# Tuning a nanobody against a BIG2 domain-containing protein

The target, a BIG2 domain-containing protein from the Bacteroidota/Chlorobiota group: MKIEMLLLTVISLFALSCSTEPEPRAHIAVFPTTMTLKVGTSRPASAIVRDYKGIAPTIVWFSRGGAVALFPVSGTLVTVTGRQVGVDAARATVSSYTVDDGFLTVTVTR

The starting nanobody (VHH), our binder: EVQLVESGGGLVQAGGSLRLSCVASGINVGTSLLAWYRQPPGNERDWVATIYGGLLLYADSVKGRFTVSRDNAKNTLYLQMNSLEPEDTATYYCWDQFNEIWGQGTLVTVSS

The predicted pose of the binder on its target:
Amino acid sequence: MKIEMLLLTVISLFALSCSTEPEPRAHIAVFPTTMTLKVGTSRPASAIVRDYKGIAPTIVWFSRGGAVALFPVSGTLVTVTGRQVGVDAARATVSSYTVDDGFLTVTVTR
Amino acid sequence: EVQLVESGGGLVQAGGSLRLSCVASGINVGTSLLAWYRQPPGNERDWVATIYGGLLLYADSVKGRFTVSRDNAKNTLYLQMNSLEPEDTATYYCWDQFNEIWGQGTLVTVSS
């Protein structure tokens, strides 16, 4: 009657180690990532949050310089207008610091 | 699996019309961010139009000539192209932002 307890302690040697990839960081995918505009012309850009668990936060757009103007159309869609010749960037971000920003490089030409 | 399949391209005389279709599966065209792009021979893909919910945006070069619409029952995006010009010659693609998926494209050739 005591021998049956020894059968319960035999651990299967078939337990394989499962290697899991690290979870990718949440980030903002921007499309396009580059564009060229003439002064006074406009084109759309869009962005989505990737690899975020749960309901993705709302995207907000910023520009660094004065060469473009950004006009948000919806949480994921922005209109980019060329204002003056130069190179500028649009940054898509969310309020969560765990989400990497997305970037669009804009070249404005005459 | 998400798929976009374009059709309706062909050869047309300048001033003519074509309607392109993009049949979607695995997404809902009524709620997706969808766009038409075109790639002229020897050039990069260029933006044509975007539809998202009730929002419609068009490139300046096609405003007044091209119209985007959709049929939710057929889960299909359309591009109606009128007053076609030789510079409209390109392979036309539909694109879905949310899945980052392109269709295979449909060739439009506009002869003078």

The site lies mostly on the target's strands. It offers hydrophobic side chains (Phe31, Pro44, Ile48 and Leu77), a polar Ser46 and the positively charged Arg43 and Arg50, with Val73, Ser74 and Thr76 in a loop. The nanobody meets it with both its framework and its CDR loops. Residues are numbered sequentially along each chain, not by an antibody scheme.

All structures and outcomes here are computed predictions, untested by experiment. Each round mutates the best design so far, called the parent, and is compared with it.

## 1. Tyr52 to Thr

Should Tyr52 to Thr be kept in affinity maturation? No; it is predicted to undermine binding severely.

In the parent, this CDR2 tyrosine only grazes the target's Ser74 and Thr76. With threonine, the binder has no reliable modelled position on the target. Such light contacts do not explain so large a loss, though the ring may help shape the binder's own surface. Tyr52 stays.

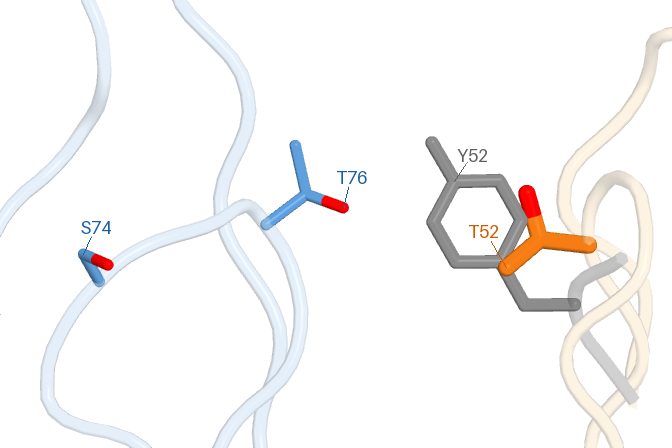
Tyr52 to Thr beside the target's Ser74 and Thr76, with the old side chain in gray, the new one in orange and target residues in blue. Throughout, dashed lines are the polar contacts of just the one model drawn; the description keeps to bonds found in a majority of the models.

## 2. Leu55 to Met and Glu100 to Met

How would Leu55 to Met, together with Glu100 to Met, change the interaction with the target? It is expected to become much weaker.

The parent's Leu55, in CDR2, rests against the target's Val73, while Glu100, in CDR3, forms a salt bridge with the target's Arg50. The variant has no dependable pose. Uncharged methionine cannot keep the salt bridge, a plausible cause, but this pair cannot separate the two effects. Both mutations are dropped.

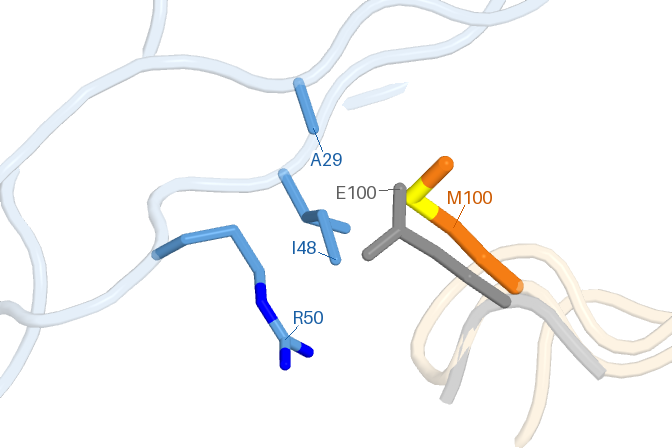
Glu100 to Met near the target's Ala29, Ile48 and Arg50, with the variant overlaid on the parent's pose.

## 3. Leu57 to Phe

Could Leu57 to Phe give the binder a tighter hold on the target? No, the predicted hold is far looser.

Leu57, in CDR2, lies against the target's Leu77. Phenylalanine is also hydrophobic, yet the variant cannot be placed with confidence. Its broad, flat ring may fit poorly where leucine sits, suggesting that shape matters as well as hydrophobicity. The parent stands.

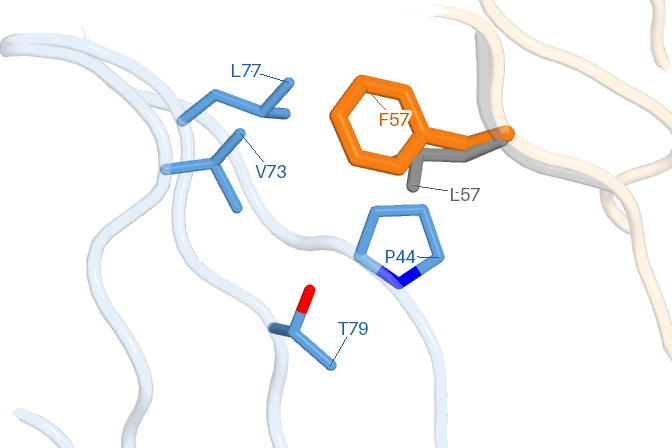
Leu57 to Phe among the target's Pro44, Val73, Leu77 and Thr79, overlaid on the parent's pose.

## 4. Thr50 to Ser and Glu100 to Pro

What do Thr50 to Ser and Glu100 to Pro do to the strength of the complex? They weaken it greatly in the prediction.

The binder's Thr50, in CDR2, contacts the target's Leu77, and serine lacks its methyl group. Proline at 100 removes the charge that pairs with the target's Arg50 and also constrains the CDR3 backbone. Either mutation could explain why no convincing pose remains, and neither is kept.

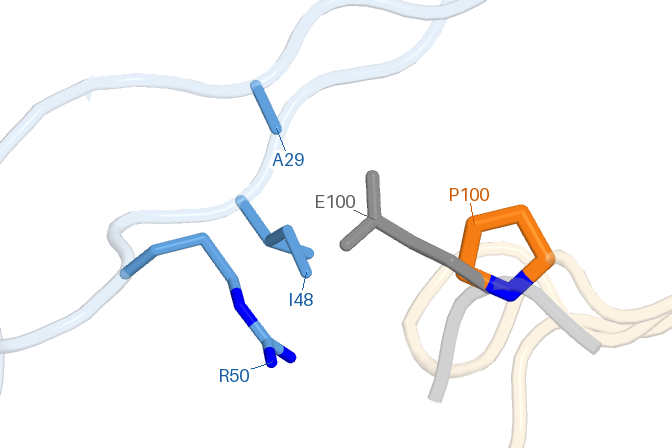
Glu100 to Pro near the target's Ala29, Ile48 and Arg50, overlaid on the parent's pose.

## 5. Leu33 to Pro and Leu57 to His

Do Leu33 to Pro and Leu57 to His confer improved recognition of the target? No, predicted recognition worsens sharply.

Both leucines, in CDR1 and CDR2 respectively, press on the target's Leu77. Proline removes a backbone hydrogen-bond donor, and histidine brings a polar ring to a hydrophobic contact. The binder's placement becomes uncertain, though the blame cannot be divided. Both leucines stay.

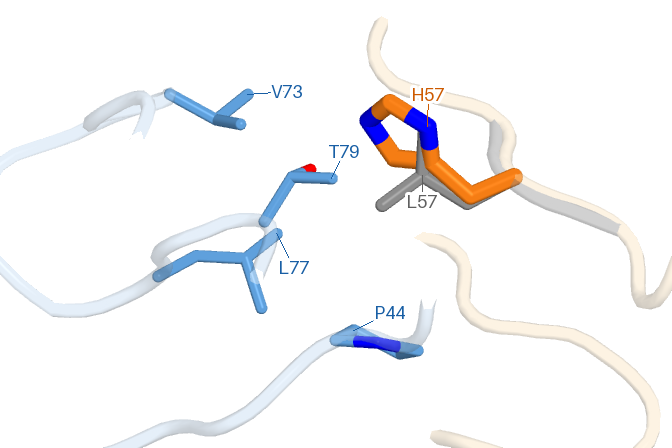
Leu57 to His among the target's Pro44, Val73, Leu77 and Thr79, overlaid on the parent's pose.

## 6. Leu55 to Ile

Should Leu55 to Ile be carried into further maturation? Yes; it seems to boost predicted binding.

Isoleucine touches the target's Val73 just as leucine does, so the contacts alone do not explain the gain. It branches at the beta carbon, closer to the backbone, which may steady CDR2 or suit Val73 better. The Ile55 design becomes the parent.

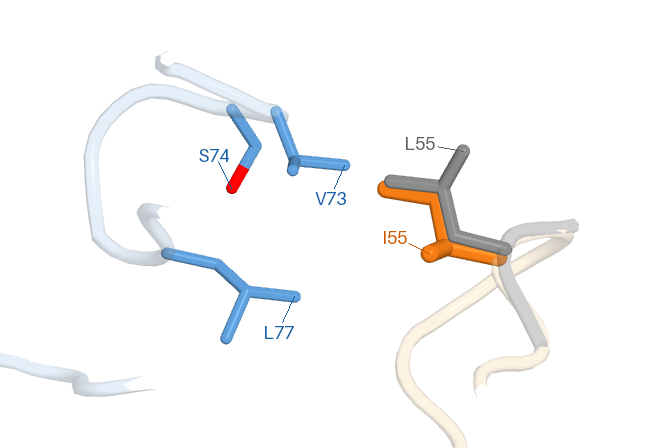
Leu55 to Ile beside the target's Val73, Ser74 and Leu77.

## 7. Leu57 to Val

How would Leu57 to Val change the interaction? The prediction is that it would weaken it considerably.

The contact between the binder's Leu57 and the target's Leu77 gives way to a complex with no trustworthy pose. Valine is shorter and may not reach. Since the larger phenylalanine also fares badly, this position seems to need leucine's particular size and shape. Leu57 remains.

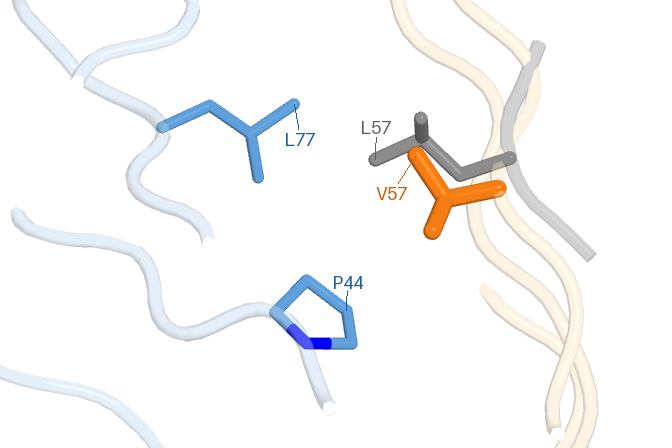
Leu57 to Val beside the target's Pro44 and Leu77.

## 8. Gln97 to Arg

Could Gln97 to Arg tighten the binder's hold? No, a much looser hold is expected.

Gln97, in CDR3, hydrogen-bonds to the backbone of the target's Ala29, and both touches and hydrogen-bonds to the target's Ser46. With arginine, no clear binding pose emerges. It may be too long for this space, and it brings positive charge toward a site that already carries arginines. The mutation is discarded.

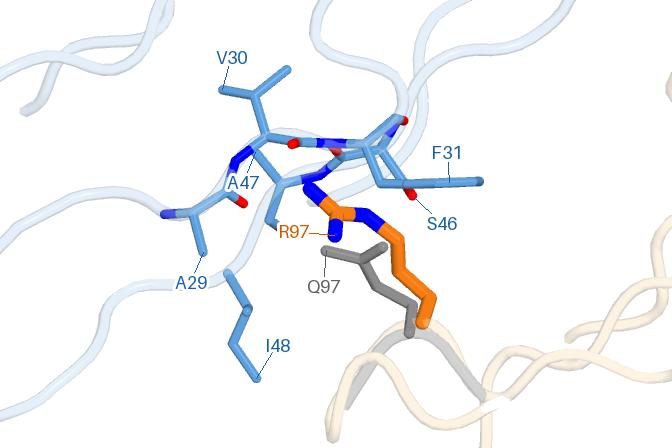
Gln97 to Arg near the target's Ala29, Phe31, Ser46 and Ile48, overlaid on the parent's pose.

## 9. Leu33 to Ile and Tyr52 to Arg

What do Leu33 to Ile and Tyr52 to Arg do to the complex's strength? They reduce it steeply, as modelled.

In this parent, Leu33 only brushes the target's Ser46, Thr76 and Leu77, and Tyr52 skims its Ser74 and Thr76. These slight contacts do not account for the variant's lack of a reliable pose. Losing the tyrosine ring would fit round 1, but Ile33 may contribute too. Neither mutation is kept.

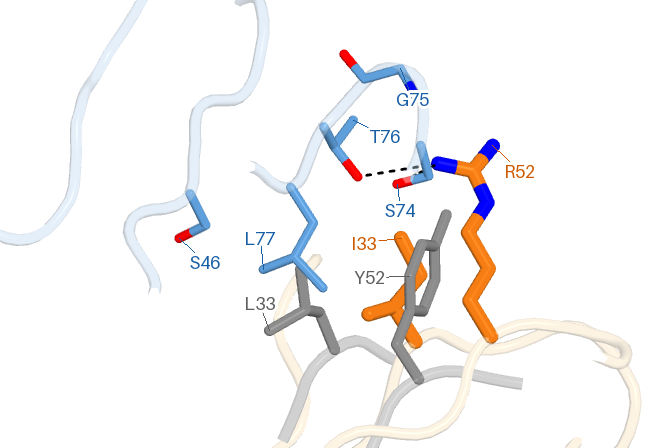
Leu33 to Ile and Tyr52 to Arg near the target's Ser46, Ser74, Thr76 and Leu77.

## 10. Asn99 to Gln

Does Asn99 to Gln improve recognition of the target? No; predicted recognition is about the same.

Asn99, in CDR3, makes only glancing contact with the target's Arg50. The longer glutamine makes no consistent contact at all, which suggests that this side chain contributes little. The parent keeps Asn99.

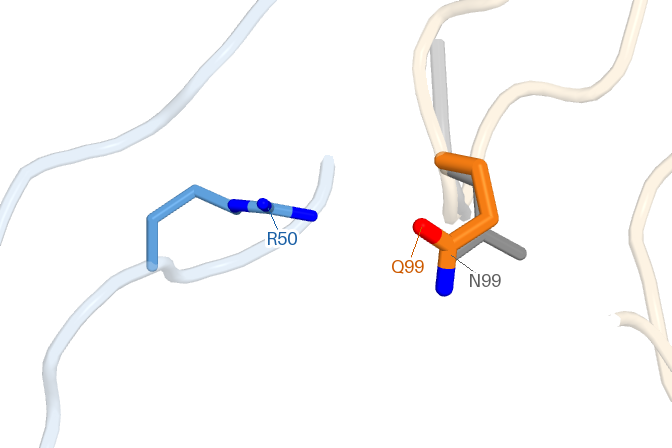
Asn99 to Gln near the target's Arg50.

## 11. Asn99 to Asp

Should Asn99 to Asp join the maturing design? It is optional; predicted binding seems unaffected.

A negative charge near the target's Arg50 looks attractive, but aspartate only grazes it, as asparagine does, and forms no salt bridge. Opposite charges probably need suitable geometry as well as proximity. The parent is unchanged.

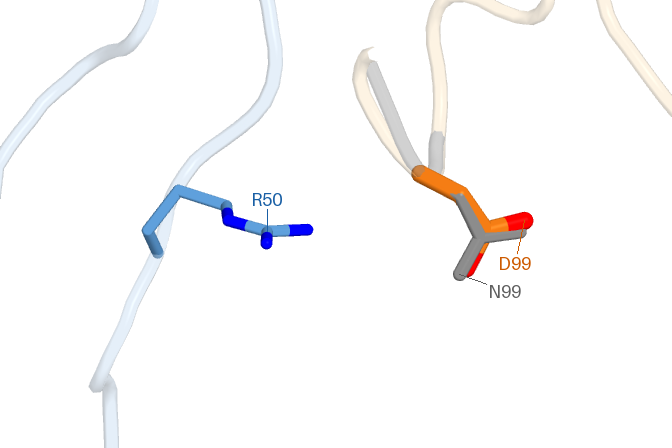
Asn99 to Asp near the target's Arg50.

## 12. Ile55 to Thr

How would Ile55 to Thr change the interaction with the target? It is predicted to strengthen it.

Threonine keeps the contact with the target's Val73, and the binder's Leu57 gains one with the target's Pro44. Threonine is beta-branched like isoleucine, but smaller and more polar, so it may let CDR2 settle closer. The Thr55 design becomes the parent.

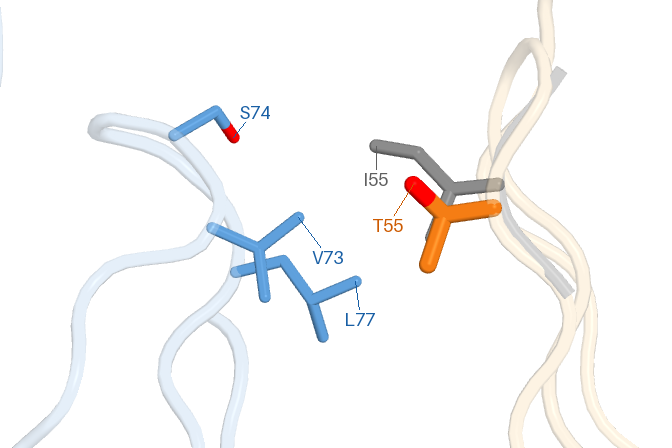
Ile55 to Thr beside the target's Val73, Ser74 and Leu77.

## 13. Glu100 to Gly

Could Glu100 to Gly give a tighter hold on the target? No, the computed hold is far looser.

Glycine removes the side chain that pairs with the target's Arg50, and the pose becomes unreliable. This time position 100 changes alone. Added loop flexibility may play a part, but loss of the salt bridge is the explanation that also fits methionine and proline. Glu100 stays.

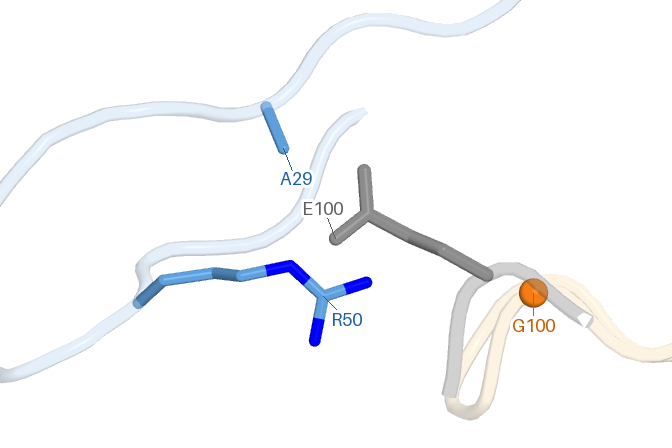
Glu100 to Gly near the target's Ala29 and Arg50.

## 14. Leu33 to Pro

What does Leu33 to Pro alone do to the strength of the complex? It is predicted to weaken it greatly.

Leu33 now sits against the target's Ser46 and Leu77. With proline, the binder finds no well-defined position, so this mutation is damaging even without the His57 of round 5. Proline may give up leucine's reach, distort the end of CDR1, or both. Leu33 is retained.

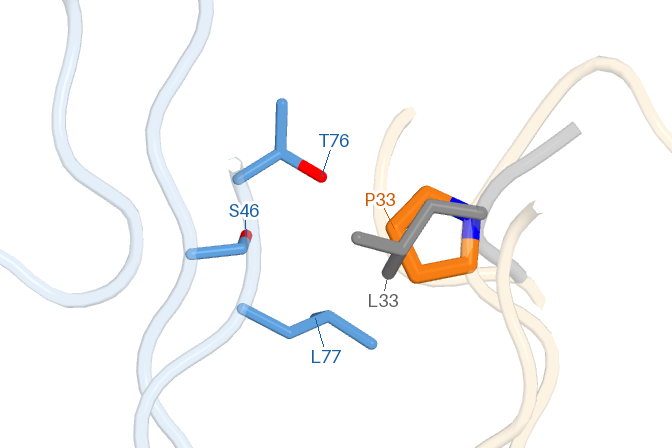
Leu33 to Pro near the target's Ser46, Thr76 and Leu77.

## 15. Phe98 to Val

Does Phe98 to Val improve recognition? No, recognition is expected to be far worse.

Like phenylalanine, valine at this CDR3 position touches the target's Ile48 and keeps a backbone hydrogen bond with its Arg50. Elsewhere, however, the binder's Leu33 loses the target's Ser46, and Leu57 loses Pro44. The large ring may help seat the whole binder, so surviving local contacts are no guarantee. Phe98 stays.

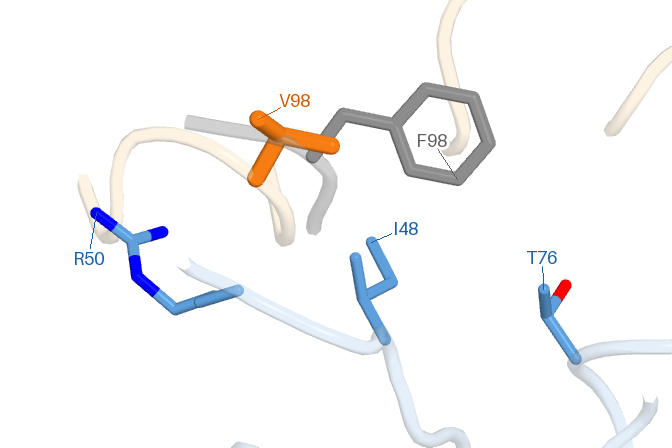
Phe98 to Val near the target's Ile48, Arg50 and Thr76.

## 16. Ser32 to Ala and Gln97 to His

Should Ser32 to Ala and Gln97 to His be kept in maturation? Yes; together they seem to boost predicted binding.

Position 32, in CDR1, makes no lasting target contact as serine or alanine. His97 keeps glutamine's packing and hydrogen bond with the target's Ser46. It gives up the bond to the target's Ala29, but gains contact with Phe31 and a backbone hydrogen bond with Arg50. The binder's Leu33 loses its contact with Ser46.

A compact ring that can both pack and hydrogen-bond plausibly suits this spot better than arginine does. Still, Ala32 could help indirectly, so the credit belongs to the pair, and both are carried forward.

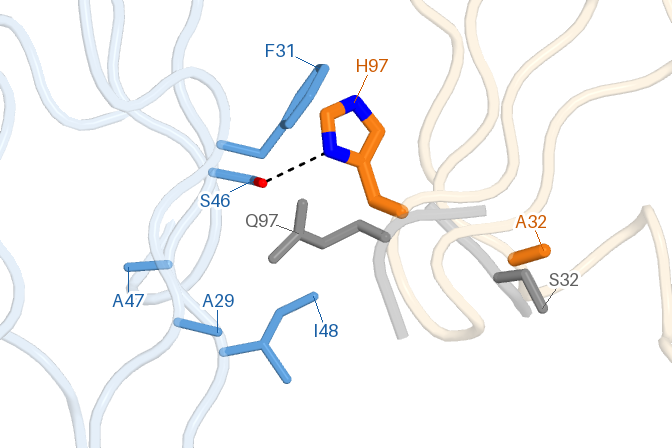
Ser32 to Ala and Gln97 to His near the target's Ala29, Phe31, Ser46 and Ile48.

## What this target wants from a binder

The best design carries Ala32, Thr55 and His97. Its interface is modelled with confidence, and it is predicted to bind far better than the starting nanobody.

Its sequence: EVQLVESGGGLVQAGGSLRLSCVASGINVGTALLAWYRQPPGNERDWVATIYGGTLLYADSVKGRFTVSRDNAKNTLYLQMNSLEPEDTATYYCWDHFNEIWGQGTLVTVSS

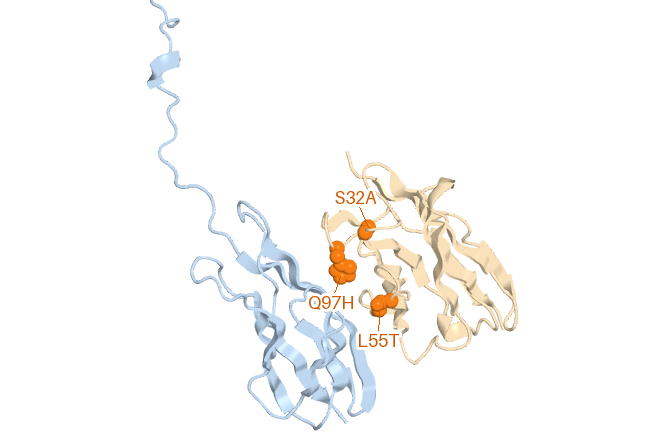
The final complex, with the target in pale blue, the binder in pale orange and side chains that differ from the start as orange spheres.

The modelled interface rests partly on framework residues that no round mutates. The binder's Tyr37, Trp95 (at the base of CDR3) and Trp102 surround the target's Phe31. Its Trp47 lies against the target's Arg43 and Pro44, and its Asp46 forms a salt bridge with Arg43.

In CDR3, the predictions favor glutamate at 100 to pair with the target's Arg50, and phenylalanine at 98 against Ile48. They favor histidine at 97, between the target's Phe31 and Ser46, at least alongside Ala32. Position 99 tolerates glutamine or aspartate without gain.

In CDR2, they favor a small, beta-branched residue at 55 against the target's Val73, with threonine the best tried. Leucine is preferred at 57 and tyrosine at 52, which in the best design contact the target's Pro44 and Leu77 respectively.

The predictions argue against removing the charge at 100, shrinking the rings at 52 or 98, resizing Leu57, and placing arginine at 97 or proline at 33.